A binder for this site on bacterial arsenate reductase has to deal with two kinds of chemistry at once. A helix and a neighboring strand present nonpolar side chains, while charged and polar groups lie close around them. Covering the nonpolar surface releases water, but any charge buried along the way needs a partner.

Target sequence: MKLYGIPNCNTVKKARTWLTKNHIDIPFHDFKKQGVSEELLKAWLKQVNWEKLVNRQGTTWRQLPDEAKAAVCDESSAIRLMLEKSSVIKRPVLEMDGKIILGFDEAIYQTLFRTK

Starting minibinder, 76 residues: NNLSPSERREEYRDKLELAFTVLEILAERQGIDPLRQPRRARRLIARLFREFGLRPRDIERFFRRFIRSSAEKARQ

This is the structural model for those sequences.
């Protein structure tokens, strides 16, 4: 199990606080400090559409020139953007049992981590 | 808080996709194969729908998707 994101993001903070409160200790991958590989993104995109992985609601996306936004139109172009600007990647990403869970939802985390 | 109707539909669709991933994780942990154990699979789906606030009317389509996914994995 592994959690990926940017530590200063509010949603990532919520997820990490919830995990700590519930005594769940899992590795954290900081996109900014540790980077993002093409291999990782390709593996994730086997599971989710690139439109779900790119955070088009964030400042990094909104500040792109219109031409740059228009150029992101398929998986290949989305990968190039995410490698260049990791802050466009939707976060947190929870990797569990070979699957990824995008974002933080308390009911989902409770279901995934509860024993009974 | 003040989501448009289209934003609310997208948020719901995103939650359905997350729920399907959760279903796959739990089904594997519990040894639930929807092809062999359709009643167990439906019960798990119904429980997830209650816990996540998903619409019961979407359960049958969700179950059929789970069947298809499991059949595809069996062919590989």
């Amino acid at each position: 199990m592994k959690l990926y994101g940017i530590p200063n993001c509010n949603t990532v903070k919520k997820a990490r606080t919830w995990l700590t409160k519930n005594h769940i200790d899992i590795p954290f991958h900081d996109f900014k400090k540790q980077g993002v590989s093409e291999e990782l993104l390709k593996a994730w995109l086997k599971q989710v559409n690139w439109e779900k992985l790119v955070n088009r609601q964030g400042t990094t996306w909104r500040q792109l020139p219109d031409e740059a936004k228009a150029a992101v139109c398929d998986e290949s172009s989305a990968i190039r953007l995410m490698l260049e600007k990791s802050s466009v990647i939707k976060r947190p990403v929870l990797e569990m049992d070979g699957k990824i869970i995008l974002g933080f939802d308390e009911a989902i985390y409770q279901t995934l981590f509860r024993t009974k | 808080n003040n989501l448009s109707p289209s934003e609310r539909r997208e948020e719901y669709r995103d939650k359905l996709e997350l729920a399907f991933t959760v279903l796959e994780i739990l089904a594997e942990r519990q040894g639930i194969d929807p092809l062999r154990q359709p009643r167990r699979a439906r019960r798990l789906i119904a429980r997830l729908f209650r816990e996540f606030g998903l619409r019961p009317r979407d359960i049958e389509r969700f179950f059929r998707r789970f069947i298809r996914s499991s059949a595809e994995k069996a062919r590989q």

The structures and binding effects described here may be plausible, but all were computed and none was measured. Each design was a single edit to the baseline, meaning the best binder up to that point.

## Design 1: E24→Q

E24→Q, in the binder's first helix, was predicted to weaken binding. The glutamate had lain against target K99 and formed a salt bridge with it. Glutamine still touched the lysine but had no charge to offer, which probably accounted for the loss.

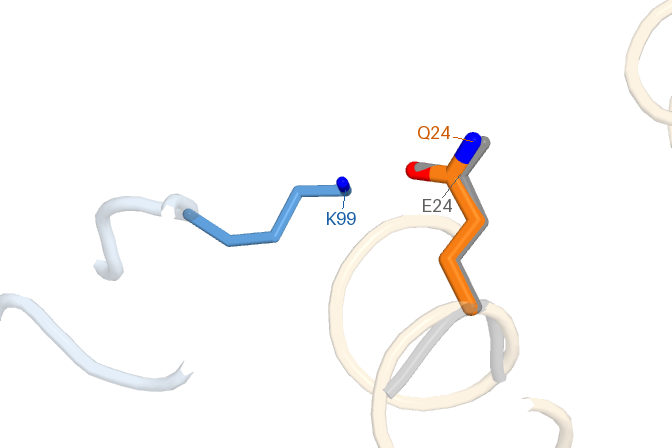
E24→Q beside target K99, with the old side chain in gray, the new one in orange and the target in blue. In every panel, a dashed line is a polar contact in that particular model; a bond that most other predictions lack is treated as absent in the text.

## Design 2: E60→P

E60→P, in the third helix, came out behind in the prediction. Neither residue had a lasting contact with the target, yet distant interactions disappeared, including the salt bridge from binder K15 to target D105. Proline cannot donate a backbone hydrogen bond, so it may have disturbed the fold supporting the interface.

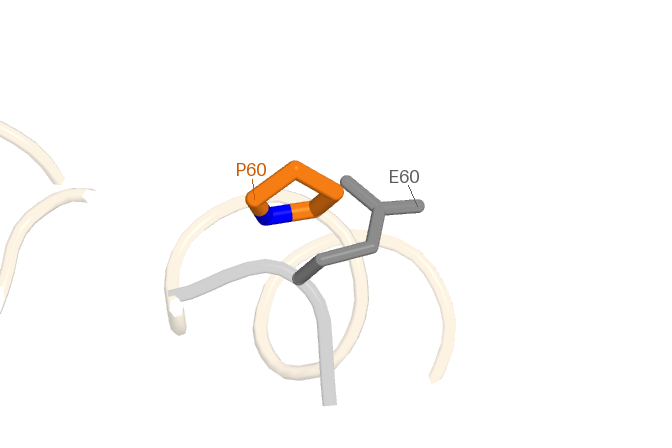
E60→P, with no target residue near enough to draw.

## Design 3: R29→W

With R29→W, in the first helix, the modelled interaction became much weaker. Arginine had paired with target D97 and hydrogen-bonded to the backbone of target L112. The tryptophan variant could not be placed reliably, so I could only infer that a bulky, neutral ring was a poor substitute.

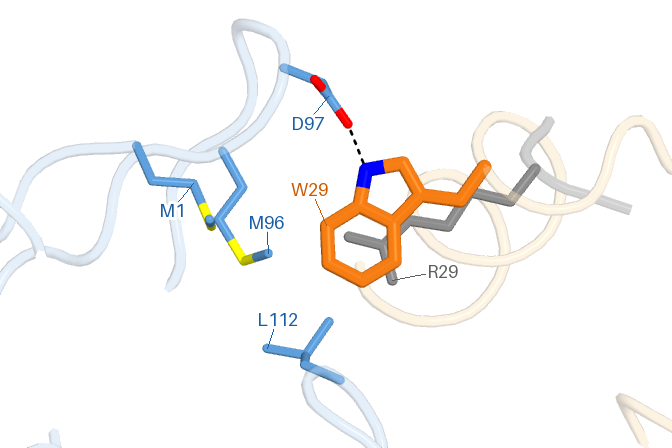
R29→W with target M1, M96, D97 and L112.

## Design 4: D14→E

D14→E, also in the first helix, was computed to be unfavorable. The charge was unchanged, but the longer side chain formed its salt bridge with target K90 instead of target K52. One ion pair replaced another, perhaps at the cost of immobilizing a more flexible residue.

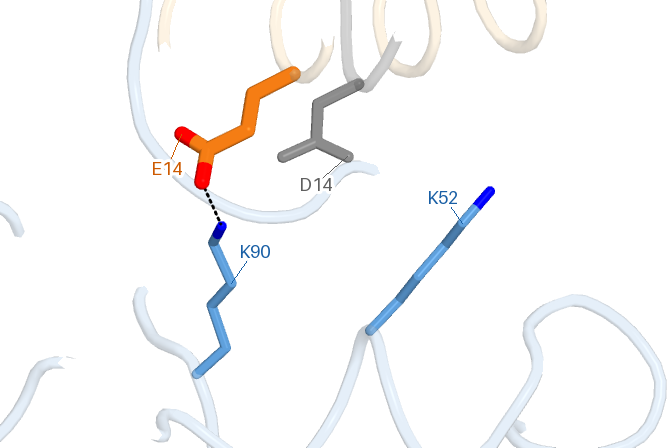
D14→E with target K52 and K90.

## Design 5: F52→M

The second-helix edit F52→M weakened the modelled interaction. Phenylalanine had covered target A107, I108 and T111, and methionine retained only I108. A broad, rigid ring seemed to suit this face of the target helix better than a slender chain.

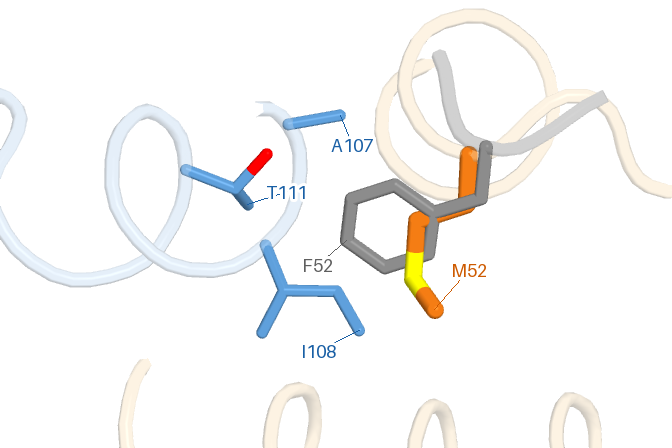
F52→M against target A107, I108 and T111.

## Design 6: R29→D

R29→D came out far behind in the prediction. It replaced the salt bridge to target D97 with two neighboring negative charges and removed the hydrogen bond to the target L112 backbone. Repulsion probably contributed, although the tryptophan result suggested that losing arginine was costly in itself.

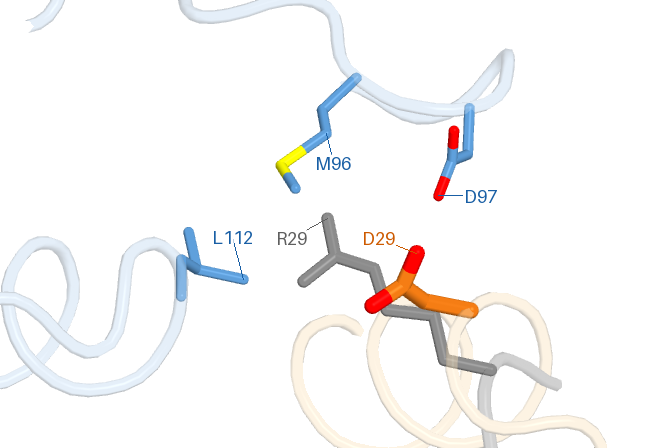
R29→D with target M96, D97 and L112.

## Design 7: I25→V

I25→V, in the first helix, was predicted to weaken binding greatly. Isoleucine had spanned target M96, D97, K99 and L112, while valine reached only the last two. Removing a single carbon apparently left this spot underfilled.

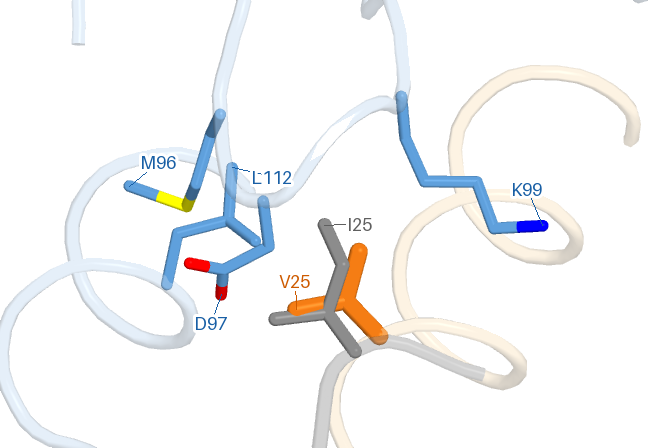
I25→V among target M96, D97, K99 and L112.

## Design 8: F52→Y

F52→Y was computed to be strongly unfavorable. The ring still rested on target A107 and I108, but its packing against target T111 gave way to a hydrogen bond. That bond may not have repaid the cost of stripping water from the hydroxyl. As with methionine, part of phenylalanine's nonpolar footprint was lost.

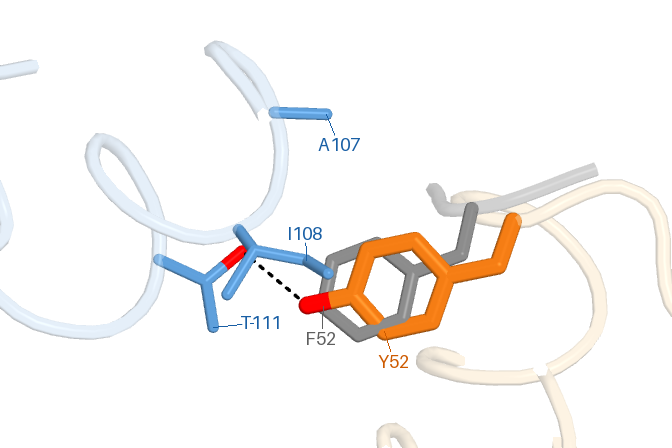
F52→Y beside target A107, I108 and T111.

## Design 9: V22→I

The modelled interaction got weaker with V22→I, in the first helix. Both residues touched target L112, but binder R29 lost its hydrogen bond to that residue's backbone, and binder K15 lost its salt bridge to target D105. The extra bulk may have nudged the helix out of place.

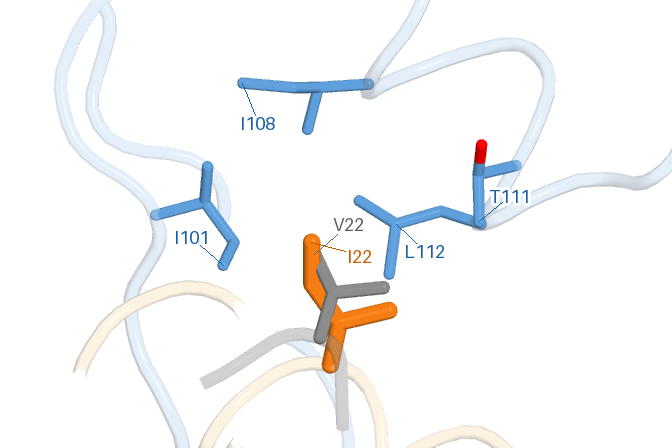
V22→I with target I101, I108, T111 and L112.

## Design 10: V22→Y

V22→Y fell far behind in the prediction. Tyrosine reached target T111 as well as L112, and the binder shifted, its D14 trading target K52 for K90. Taken with the isoleucine result, this suggested little spare room at position 22. The starting sequence remained the baseline.

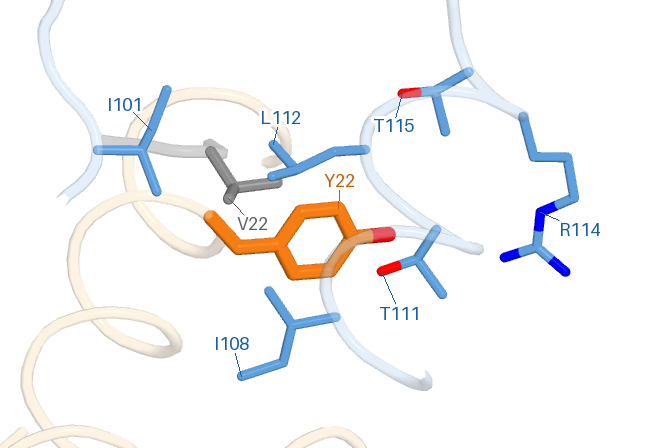
V22→Y among target I101, I108, T111, L112, R114 and T115.

## Design 11: R13→E

R13→E, in the first helix, was predicted to strengthen binding and became the baseline. Neither residue held a contact with the target, but the interface rearranged. Binder E10 met target Q57, binder K15 settled against target D105, and binder D14 switched from target K52 to K90. Binder T21 and E24 drew away from target K99.

The charge reversal may have suited the target's basic side chains at long range. The rearrangement alone did not explain the gain, since the same contact changes had accompanied V22→Y.

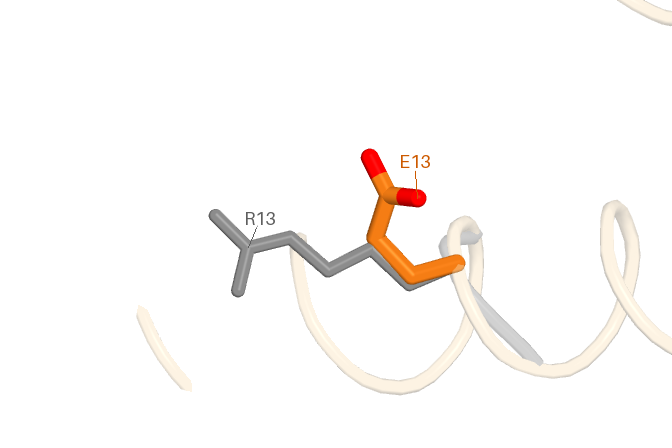
R13→E, with the old binder laid onto the new pose and no target residue close enough to show.

## Design 12: E24→Q

On the new baseline, E24→Q was computed to be highly unfavorable. The glutamate no longer had a regular partner, whereas glutamine leaned on target K99. Binder D14 paired with target K52 again, and binder K15 lost its packing against target D105 and I108. The edit seemed to pull the binder back toward its earlier seating.

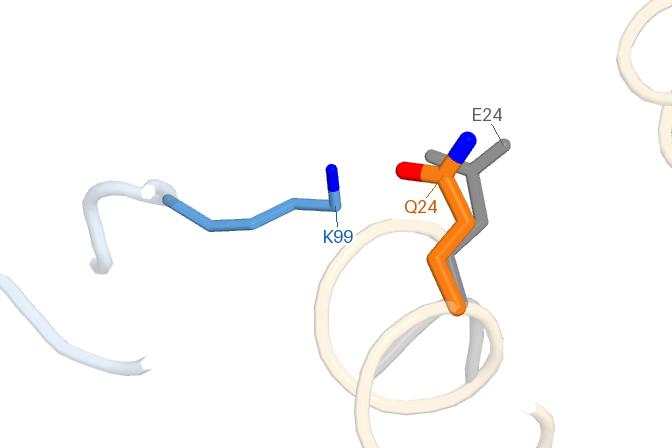
E24→Q near target K99, with the old binder laid onto the new pose.

## Design 13: E10→I

E10→I, early in the first helix, left predicted binding about the same and was not kept. Isoleucine lay against target Q57 as glutamate had, suggesting that this contact did not depend on charge.

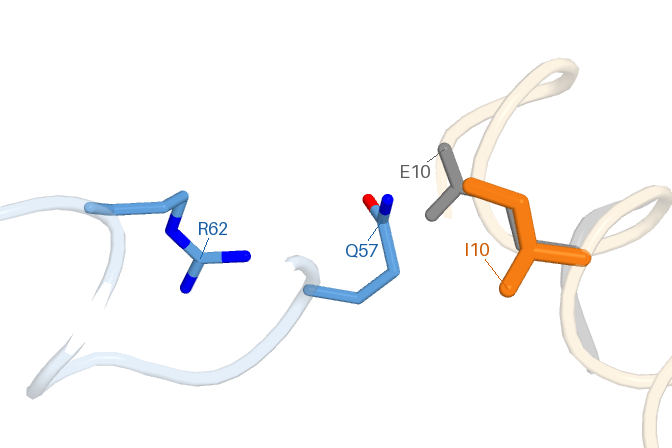
E10→I with target Q57 and R62.

## Design 14: L26→T

L26→T, in the first helix, made the modelled interaction much weaker. Both residues only grazed target T111, so direct contact explained little. Farther away, binder E10 and K15 lost their packing on the target. Leucine may have braced the binder's own helices in a way that the smaller, more polar threonine could not.

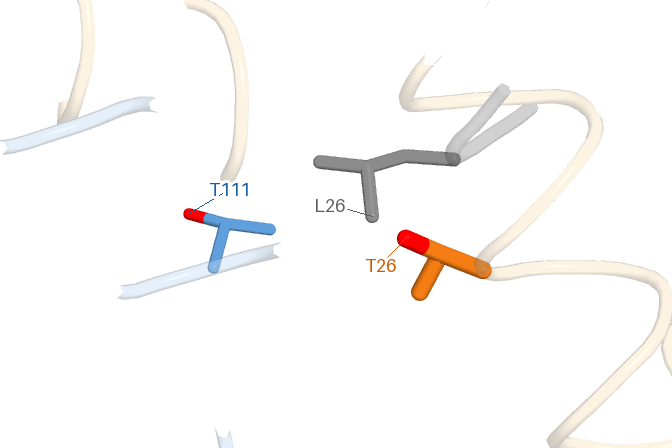
L26→T beside target T111.

## Design 15: E11→R

The first-helix edit E11→R came out far behind in the prediction. Neither residue engaged the target consistently, and salt bridges actually appeared elsewhere, from binder E24 to target K99 and from binder R29 to target D97. The contacts thus left the loss unexplained. Together with R13→E, it hinted that this stretch of the binder favored negative charge over positive.

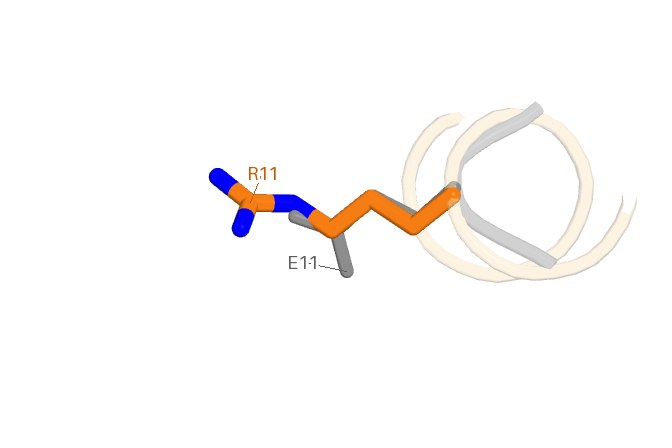
E11→R, with the old binder laid onto the new pose and no target residue within drawing range.

## Design 16: V22→Y

V22→Y, now alongside E13, was again predicted to weaken binding sharply. Valine had nestled against target I108 and L112, while the tyrosine variant yielded no trustworthy arrangement of the complex. Crowding remained the likeliest explanation.

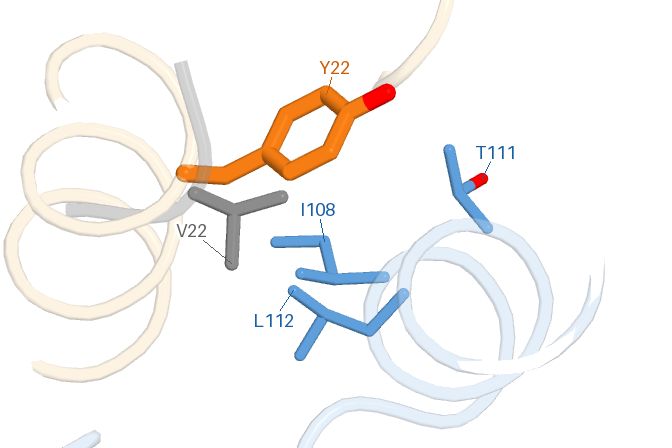
V22→Y with target I108, T111 and L112.

## Design 17: L48→Y

L48→Y, in the second helix, came out ahead in the prediction and joined R13→E in the baseline. Leucine had scarcely reached target T111, whereas tyrosine lay against it, with no contact changes elsewhere. The larger ring probably filled available space without displacing its neighbors.

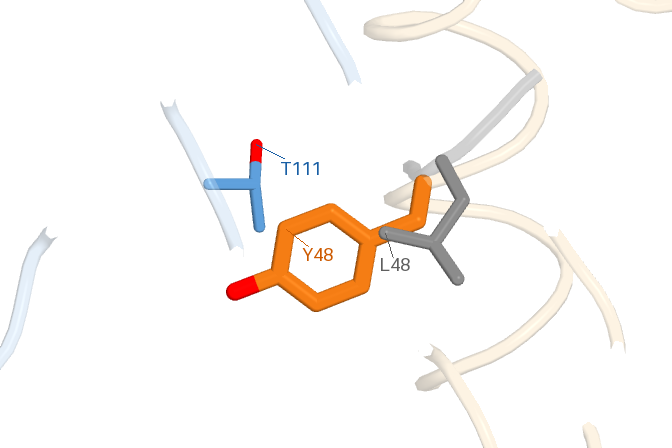
L48→Y beside target T111.

## Design 18: L18→N

L18→N, in the first helix, was computed to be unfavorable. Leucine had sat against target F104, D105 and I108. Asparagine instead touched target I101 and hydrogen-bonded to the backbone of target L102, while binder K15 lost its packing. The new polar bond apparently did not make up for the nonpolar contact surrendered.

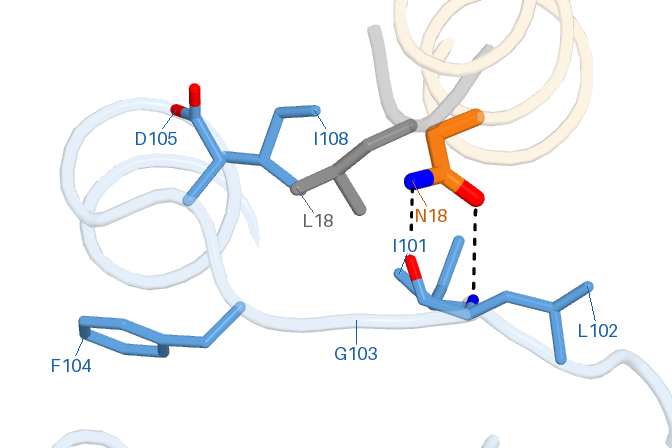
L18→N with target I101, L102, G103, F104, D105 and I108.

## Design 19: E24→Q

With E13 and Y48 in the binder, E24→Q made no appreciable difference to predicted binding and was not retained. Neither side chain kept hold of the target. The same edit had been costly in both backgrounds where glutamine touched target K99, so its effect seemed to depend on how the binder sat.

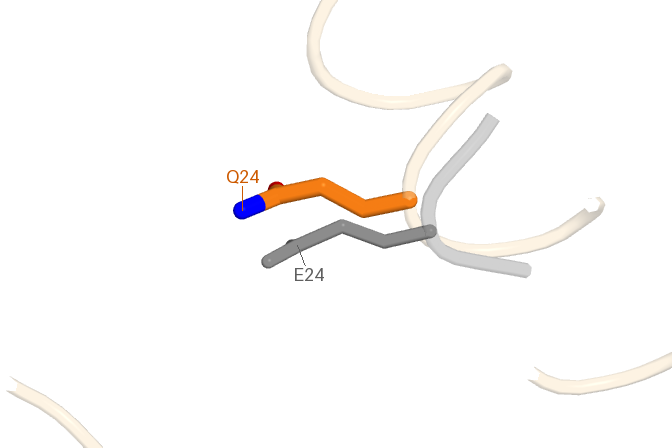
E24→Q, with no target residue close enough to appear.

## The resulting binder

The best binder was design 17, which carried R13→E and L48→Y. It came out far ahead of the start in the prediction, and its interface was modelled with confidence.

Final sequence: NNLSPSERREEYEDKLELAFTVLEILAERQGIDPLRQPRRARRLIARYFREFGLRPRDIERFFRRFIRSSAEKARQ

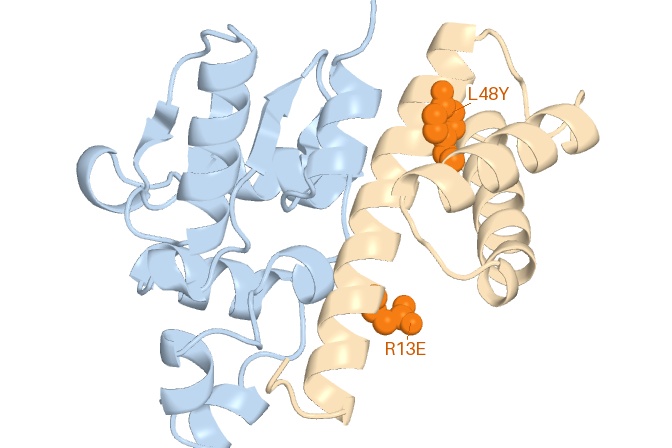
The final complex, with the target in pale blue, the binder in pale orange and the side chains from R13→E and L48→Y as orange spheres.

## What this target wants

The predictions favored a closely fitted nonpolar center. Binder L18, V22 and I25 together covered target I101, F104, I108 and L112, with leucine preferred to a polar residue at 18, valine to anything larger tried at 22, and isoleucine to the shorter valine at 25. On the second helix, they favored phenylalanine at 52 over target A107, I108 and T111, and tyrosine at 48 against target T111.

Around that center, they favored arginine at binder position 29, hydrogen-bonded to the target L112 backbone, and aspartate at 14, which ended up paired with target K90. Binder E7, K15, E17 and E28 formed salt bridges with target R62, D105, K52 and K99, respectively, though none was tested by an edit. Glutamate was preferred to arginine at binder positions 11 and 13, even without direct contact.

The predictions argued against proline at binder position 60, threonine in place of leucine at 26, crowding at 22, and giving up nonpolar packing for a hydrogen bond at 18 or 52.